# Nanobody design against a helix-turn-helix domain-containing protein

Target, a helix-turn-helix domain-containing protein from Gammaproteobacteria: MTESNLFELVQLIKSAAGDPSAMTDAIWEAGYRQPERTAEEAAQITIDTFLCCNSFDMPTEFWPRNYDSVLQNELMKAVGGEDGELLGADLKTIASNVINAGFSKEATNG

Starting nanobody (numbered sequentially along the chain): EVQLVESGGGVVQPGGSLRLSCVASRIIDKPPSSAWYRQTPGNQRDWLATIMSYGKLFYADSVKGRFTVSRDNAKNTVYLQMNSLRPEDTALYYCRDSSTTYWGQGTLVTVSS

Every structure and binding effect described here was computed rather than measured.

## Variant 1

Changing phenylalanine 58 to arginine in the binder's CDR2 was predicted to destabilize the complex severely. The ring had rested against target Met58 and Phe62, whereas the variant could not be placed reliably. A charged group was probably a poor match for this nonpolar patch.

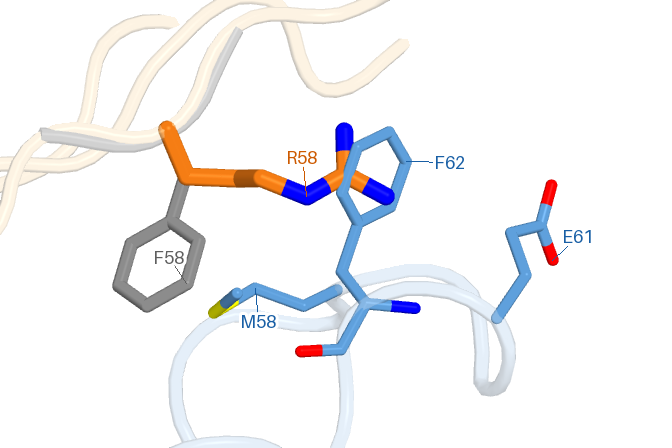
Phenylalanine 58 (gray) to arginine (orange), overlaid on the earlier pose, with target Met58, Glu61 and Phe62 (blue). Throughout, dashed lines are the polar contacts of just the one model drawn; the text counts only contacts that most of the models share.

## Variant 2

Changing phenylalanine 58 to isoleucine improved predicted binding, and this variant became the incumbent. Ile58 kept the contact with target Met58 and gave up target Phe62, which binder framework residue Asp61 now touched. A compact, branched hydrocarbon may have fitted the patch more comfortably than the ring.

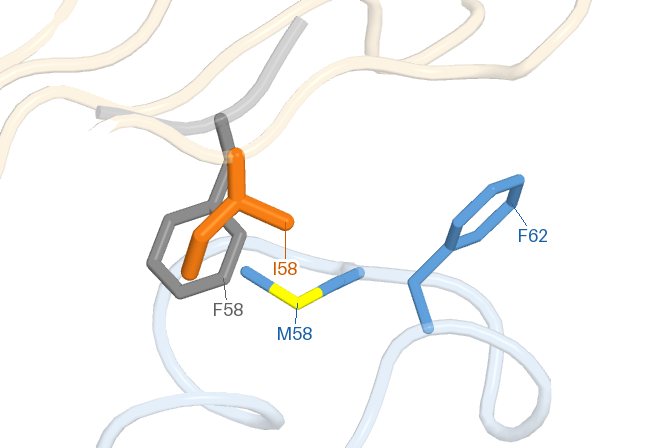
Phenylalanine 58 to isoleucine, with target Met58 and Phe62.

## Variant 3

With methionine 52 to tryptophan and tyrosine 59 to glutamate, both in CDR2, predicted affinity increased, and the pair entered the incumbent. Binder Met52 had reached only target Cys52, while the broad indole covered Cys52, Cys53 and Phe56 on the target helix. Binder Ile58 also gained contact with target Phe62, which position 59 merely grazed before and after. Wider nonpolar packing was a plausible cause, although the two replacements were not made separately.

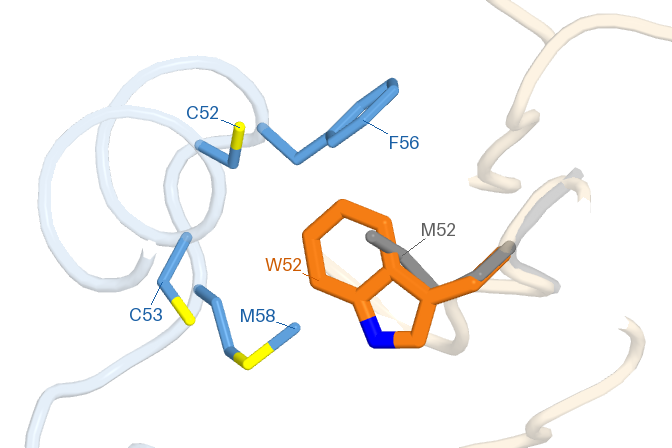
Methionine 52 to tryptophan, with target Cys52, Cys53, Phe56 and Met58.

## Variant 4

Tyrosine 54 to glutamine and glycine 55 to lysine, also in CDR2, sharply reduced predicted binding. Binder Tyr54 had lain against target Met76 and Lys77, with Gly55 just brushing target Met76 and Leu87. The variant had no dependable pose, and either lost aromatic packing or added bulk at the glycine could have been responsible.

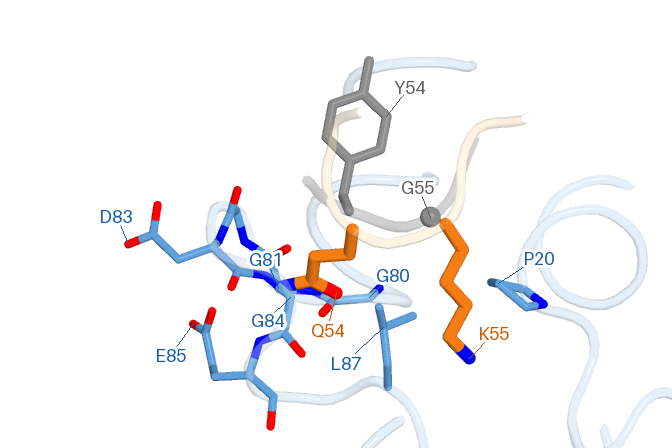
Tyrosine 54 to glutamine and glycine 55 to lysine, overlaid on the earlier pose, with target Gly80 through Glu85 and Leu87.

## Variant 5

Glutamate 59 to isoleucine left predicted binding essentially unchanged, so the incumbent kept Glu59. Both side chains only skimmed target Phe62, suggesting that this position contributed little. The salt bridge from binder Arg96 to target Asp57 disappeared without an evident net cost.

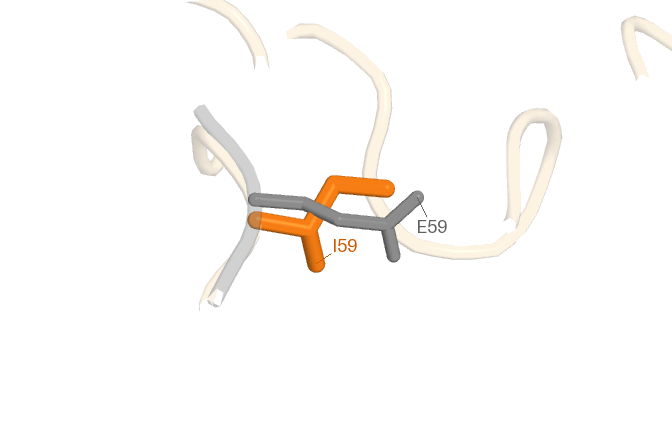
Glutamate 59 to isoleucine, with no target residue near enough to be drawn.

## Variant 6

In CDR3, arginine 96 to tyrosine and serine 98 to valine were predicted to impair binding greatly. Binder Arg96 had hydrogen-bonded to the backbone of target Ser55 and paired with target Asp57, while Ser98 scarcely met target Phe56. No credible pose emerged. Tyrosine probably could not reproduce arginine's polar interactions, though the valine may have contributed.

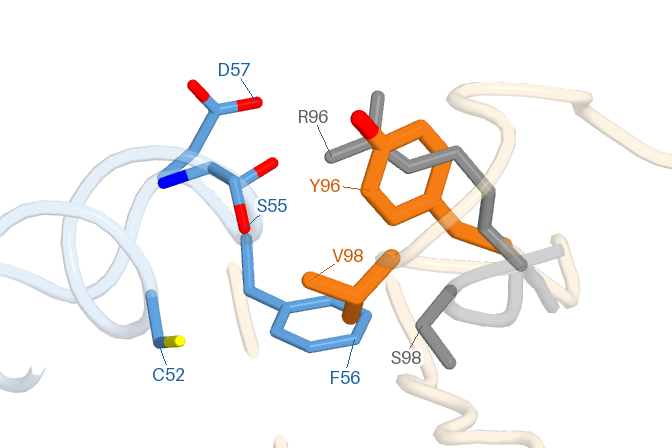
Arginine 96 to tyrosine and serine 98 to valine, overlaid on the earlier pose, with target Cys52, Ser55, Phe56 and Asp57.

## Variant 7

Glycine 55 to lysine, this time alone, caused a large decrease in predicted affinity. The glycine's faint contacts with target Met76 and Leu87 did not explain why the variant lacked a reliable pose. The loop may have needed glycine's small size or backbone freedom. This replacement could by itself have accounted for variant 4.

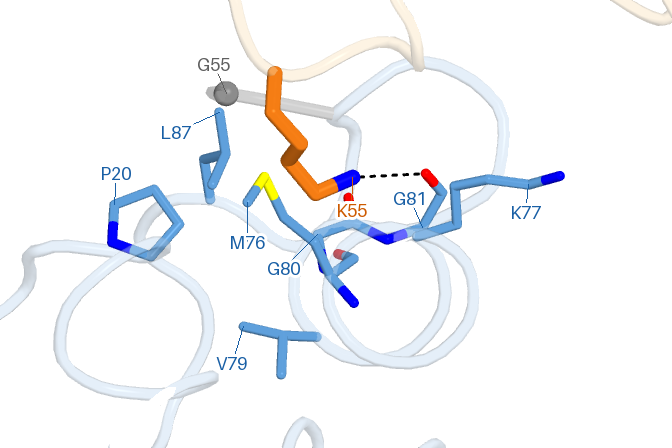
Glycine 55 to lysine, with target residues including Met76, Lys77 and Leu87.

## Variant 8

Together, isoleucine 58 to lysine and arginine 96 to threonine were predicted to destabilize the complex strongly, leaving its arrangement uncertain. Lysine brought a charge where isoleucine had met target Met58 and Phe62, and threonine was probably too short to reach arginine's partners, target Ser55 and Asp57. Their effects could not be separated.

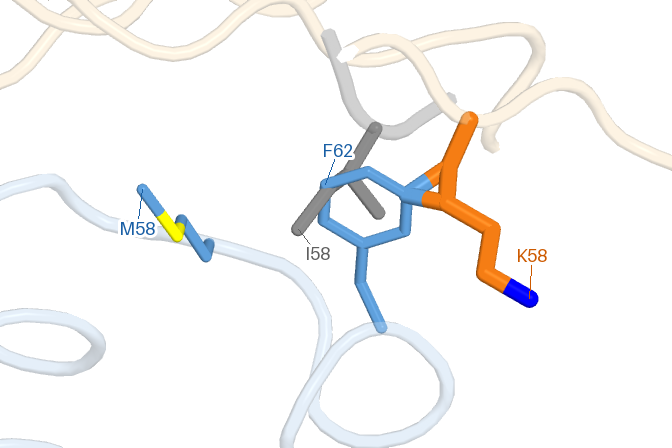
Isoleucine 58 to lysine, with target Met58 and Phe62.

## Variant 9

After serine 34 to histidine in CDR1 and tyrosine 54 to arginine, predicted binding was much reduced. Binder Ser34 had hardly touched target Phe56, and the variant gave no trustworthy contacts for comparison. Histidine may have crowded its surroundings, or arginine may have been repelled by target Lys77, against which the tyrosine had rested.

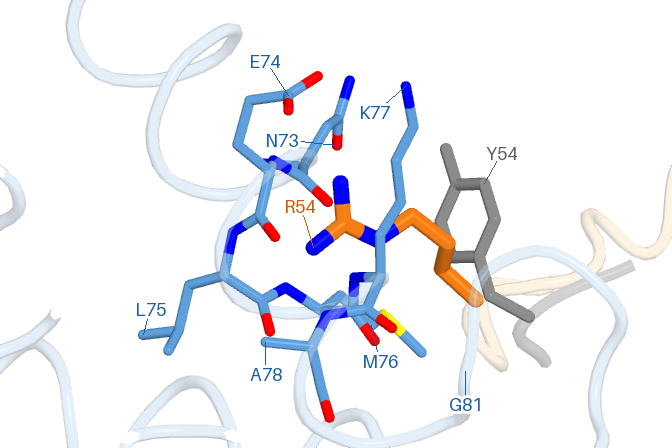
Tyrosine 54 to arginine, overlaid on the earlier pose, with target Asn73 through Ala78 and Gly81.

## Variant 10

Serine 53 to phenylalanine in CDR2 decreased predicted affinity steeply. The serine had held a target loop through a hydrogen bond to the Glu82 backbone and a backbone-to-backbone bond with Gly84. Phenylalanine made neither and leaned on target Lys77 instead. The loop appeared to need a small polar partner that let the two backbones approach closely.

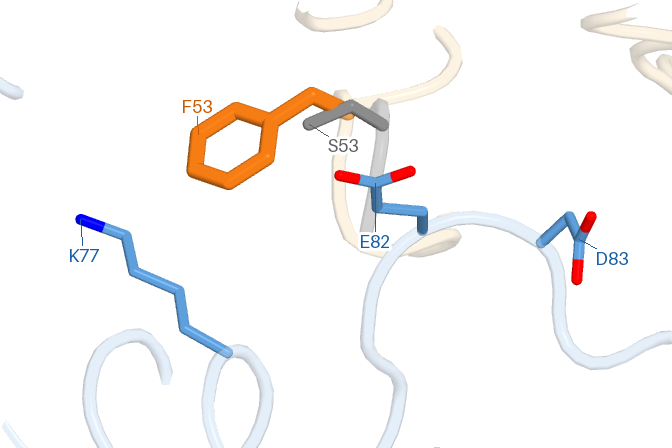
Serine 53 to phenylalanine, with target Lys77, Glu82 and Asp83.

## Variant 11

The CDR2 replacements threonine 50 to arginine and isoleucine 58 to phenylalanine were predicted to impair binding severely. Binder Thr50 had touched target Phe56 and Met58, but arginine found no lasting partner. Binder Phe58 still met target Met58 and Phe62.

The nanobody shifted, and target Phe56 lost its packing with binder Ser33 and Ala35 and its backbone hydrogen bond with Tyr37, while gaining binder Ser98. A long, charged side chain at a nonpolar site seemed the likelier cause, since the starting design had made the lost contacts with Phe58 present, but the arginine was not tested alone.

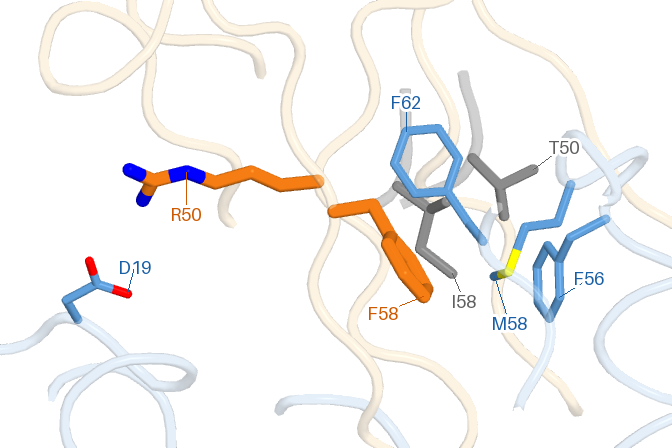
Threonine 50 to arginine and isoleucine 58 to phenylalanine, with target Asp19, Phe56, Met58 and Phe62.

## Variant 12

Isoleucine 58 to leucine reduced predicted binding. Leucine retained target Met58 but no longer reached target Phe62. Because the two side chains share size and hydrophobic character, the position of the branch probably mattered to the fit.

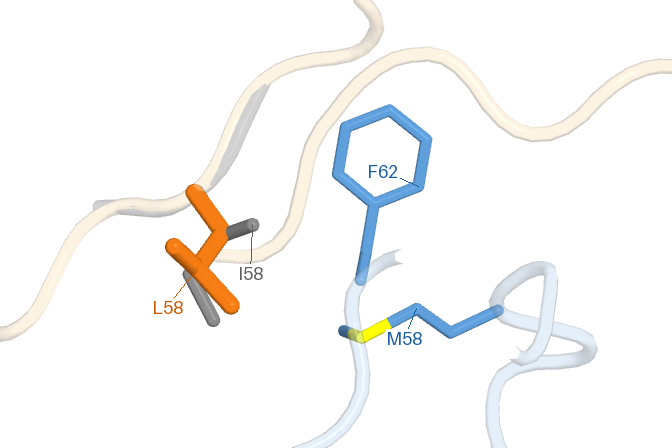
Isoleucine 58 to leucine, with target Met58 and Phe62.

## Variant 13

Tyrosine 54 to proline was predicted to destabilize the complex greatly, and no convincing pose remained. Proline removed the ring that had covered target Met76 and Lys77, and its constrained backbone may also have distorted CDR2.

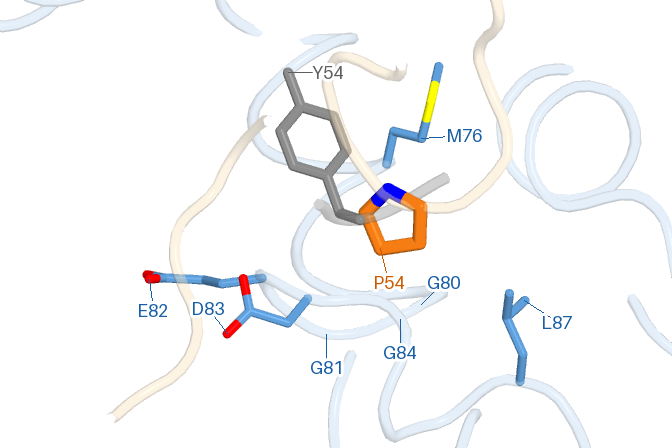
Tyrosine 54 to proline, with target Met76, Gly80 through Gly84 and Leu87.

## Variant 14

With tyrosine 54 to leucine and glycine 55 to methionine, predicted affinity decreased sharply. Although nonpolar side chains could in principle suit target Met76 and Leu87, the binder could not be positioned with confidence. The loss of the flat ring, of the glycine or of both may have outweighed any added hydrophobicity.

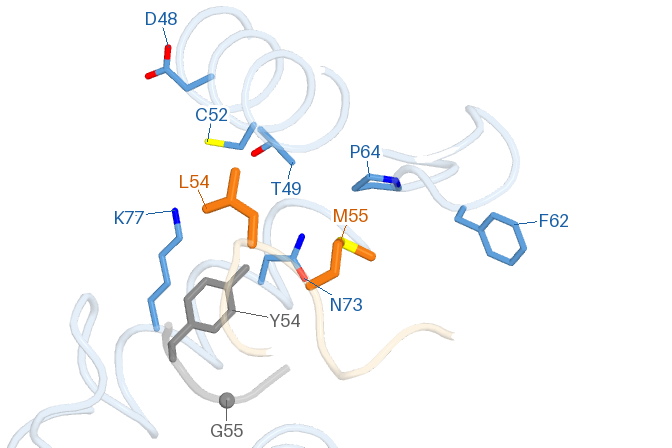
Tyrosine 54 to leucine and glycine 55 to methionine, overlaid on the earlier pose, with target residues including Phe62, Asn73 and Lys77.

## Variant 15

Tryptophan 52 to valine greatly reduced predicted binding and left the pose unresolved. Valine was probably too short to span target Cys52, Cys53 and Phe56 as the indole had, suggesting that this site needed reach as well as nonpolar character.

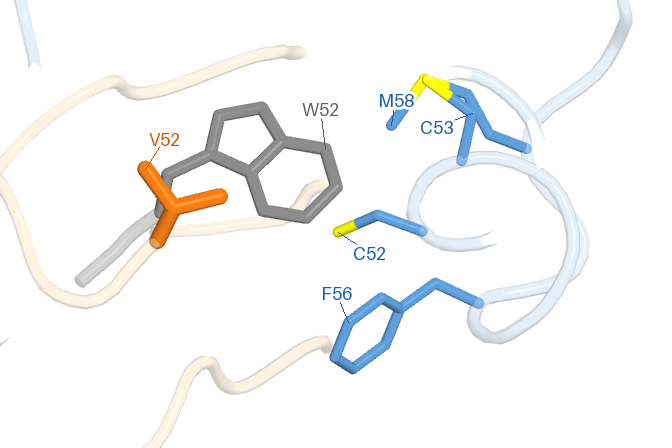
Tryptophan 52 to valine, with target Cys52, Cys53, Phe56 and Met58.

## Variant 16

Serine 33 to phenylalanine in CDR1, combined with tyrosine 54 to phenylalanine, was predicted to impair binding strongly. Position 33 added target Cys52 to its contact with Phe56, and position 54 added target Asn73 and Gly80 to Met76 and Lys77. However, binder Trp52 lost target Cys53 and Phe56, and binder Arg96 lost its salt bridge. The ring at 33 may have competed with the tryptophan, though neither replacement was isolated.

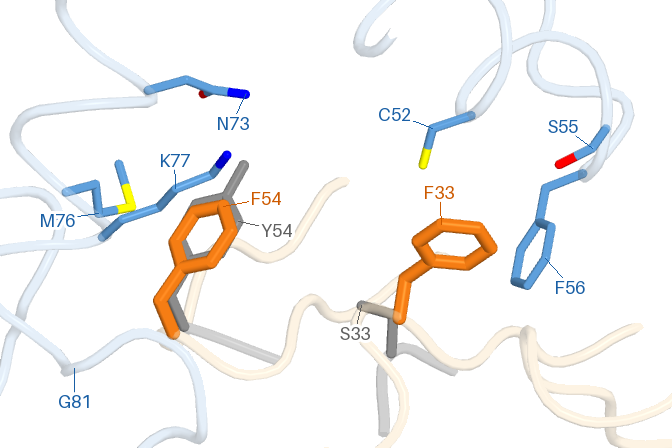
Serine 33 and tyrosine 54 each to phenylalanine, with target residues including Cys52, Phe56, Met76 and Lys77.

## Variant 17

Serine 33 to tyrosine produced a large decrease in predicted affinity. The new side chain kept target Phe56, reached Cys52 and hydrogen-bonded to Ser55, while binder Tyr54 gained target Gly80 and a hydrogen bond to Asn73. In exchange, binder Lys30, Thr50 and Trp52 lost their packing against target Asp83, Met58 and Cys53, respectively. Bulk at 33 apparently displaced contacts worth more than those it created.

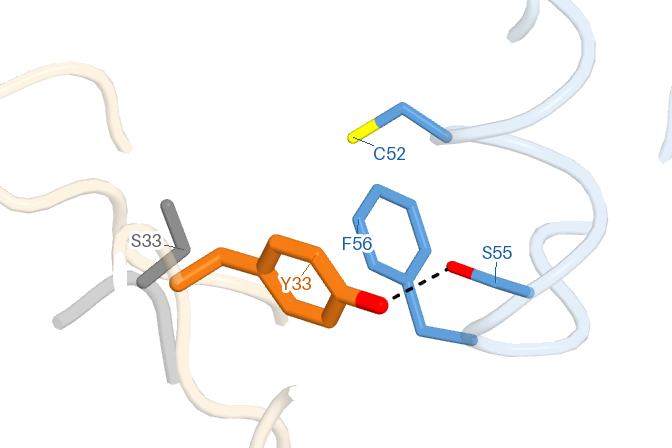
Serine 33 to tyrosine, with target Cys52, Ser55 and Phe56.

## Variant 18

Isoleucine 58 to glycine and glutamate 59 to valine were predicted to destabilize the complex severely. Glycine gave up target Met58 and Phe62, and valine stayed at the fringe of Phe62. Binder Trp52 lost target Phe56, while binder Tyr54 gained target Gly80. Since position 59 had tolerated isoleucine, the missing side chain at 58 was the likelier, though unproven, cause.

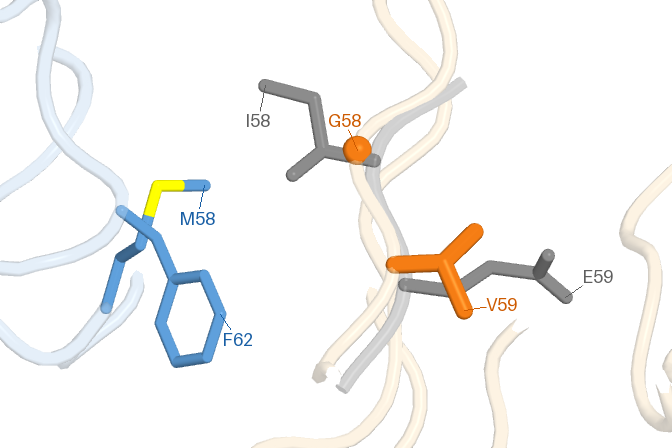
Isoleucine 58 to glycine and glutamate 59 to valine, with target Met58 and Phe62.

## Final design

Variant 3 was the best overall, carrying methionine 52 to tryptophan, phenylalanine 58 to isoleucine and tyrosine 59 to glutamate. Its predicted binding was greatly improved over the start, and its interface was modelled with confidence.

Final sequence: EVQLVESGGGVVQPGGSLRLSCVASRIIDKPPSSAWYRQTPGNQRDWLATIWSYGKLIEADSVKGRFTVSRDNAKNTVYLQMNSLRPEDTALYYCRDSSTTYWGQGTLVTVSS

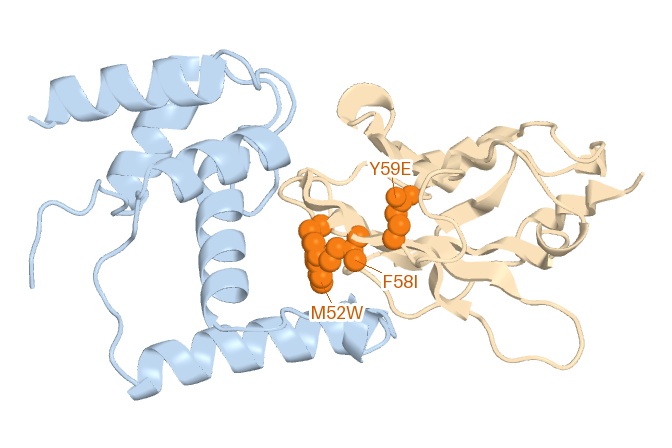
The final complex, with the target pale blue, the binder pale orange and the side chains that differ from the start as orange spheres.

## What the target wanted from a binder

The predictions favored well-fitted nonpolar packing: a broad tryptophan at binder position 52 over target Cys52, Cys53 and Phe56, and isoleucine at 58 against target Met58 and Phe62. They also favored keeping the binder's small Ser33 and Thr50 beside target Phe56, Ser53 for backbone hydrogen bonds, and Gly55. Aromatic Tyr54 and long, polar Arg96 appeared worth retaining, though most of that evidence came from paired replacements. Binder Lys30, Pro31, Ala35, Tyr37, Trp47, Lys56 and Asp61 made contacts but were never varied, and position 59 seemed permissive.

The predictions disfavored positive charge or leucine at 58, valine at 52, proline at 54, lysine at 55, aromatic bulk at 33 or 53, and probably arginine at 50. Extra contacts made at the expense of the packing around target Phe56 did not improve predicted binding.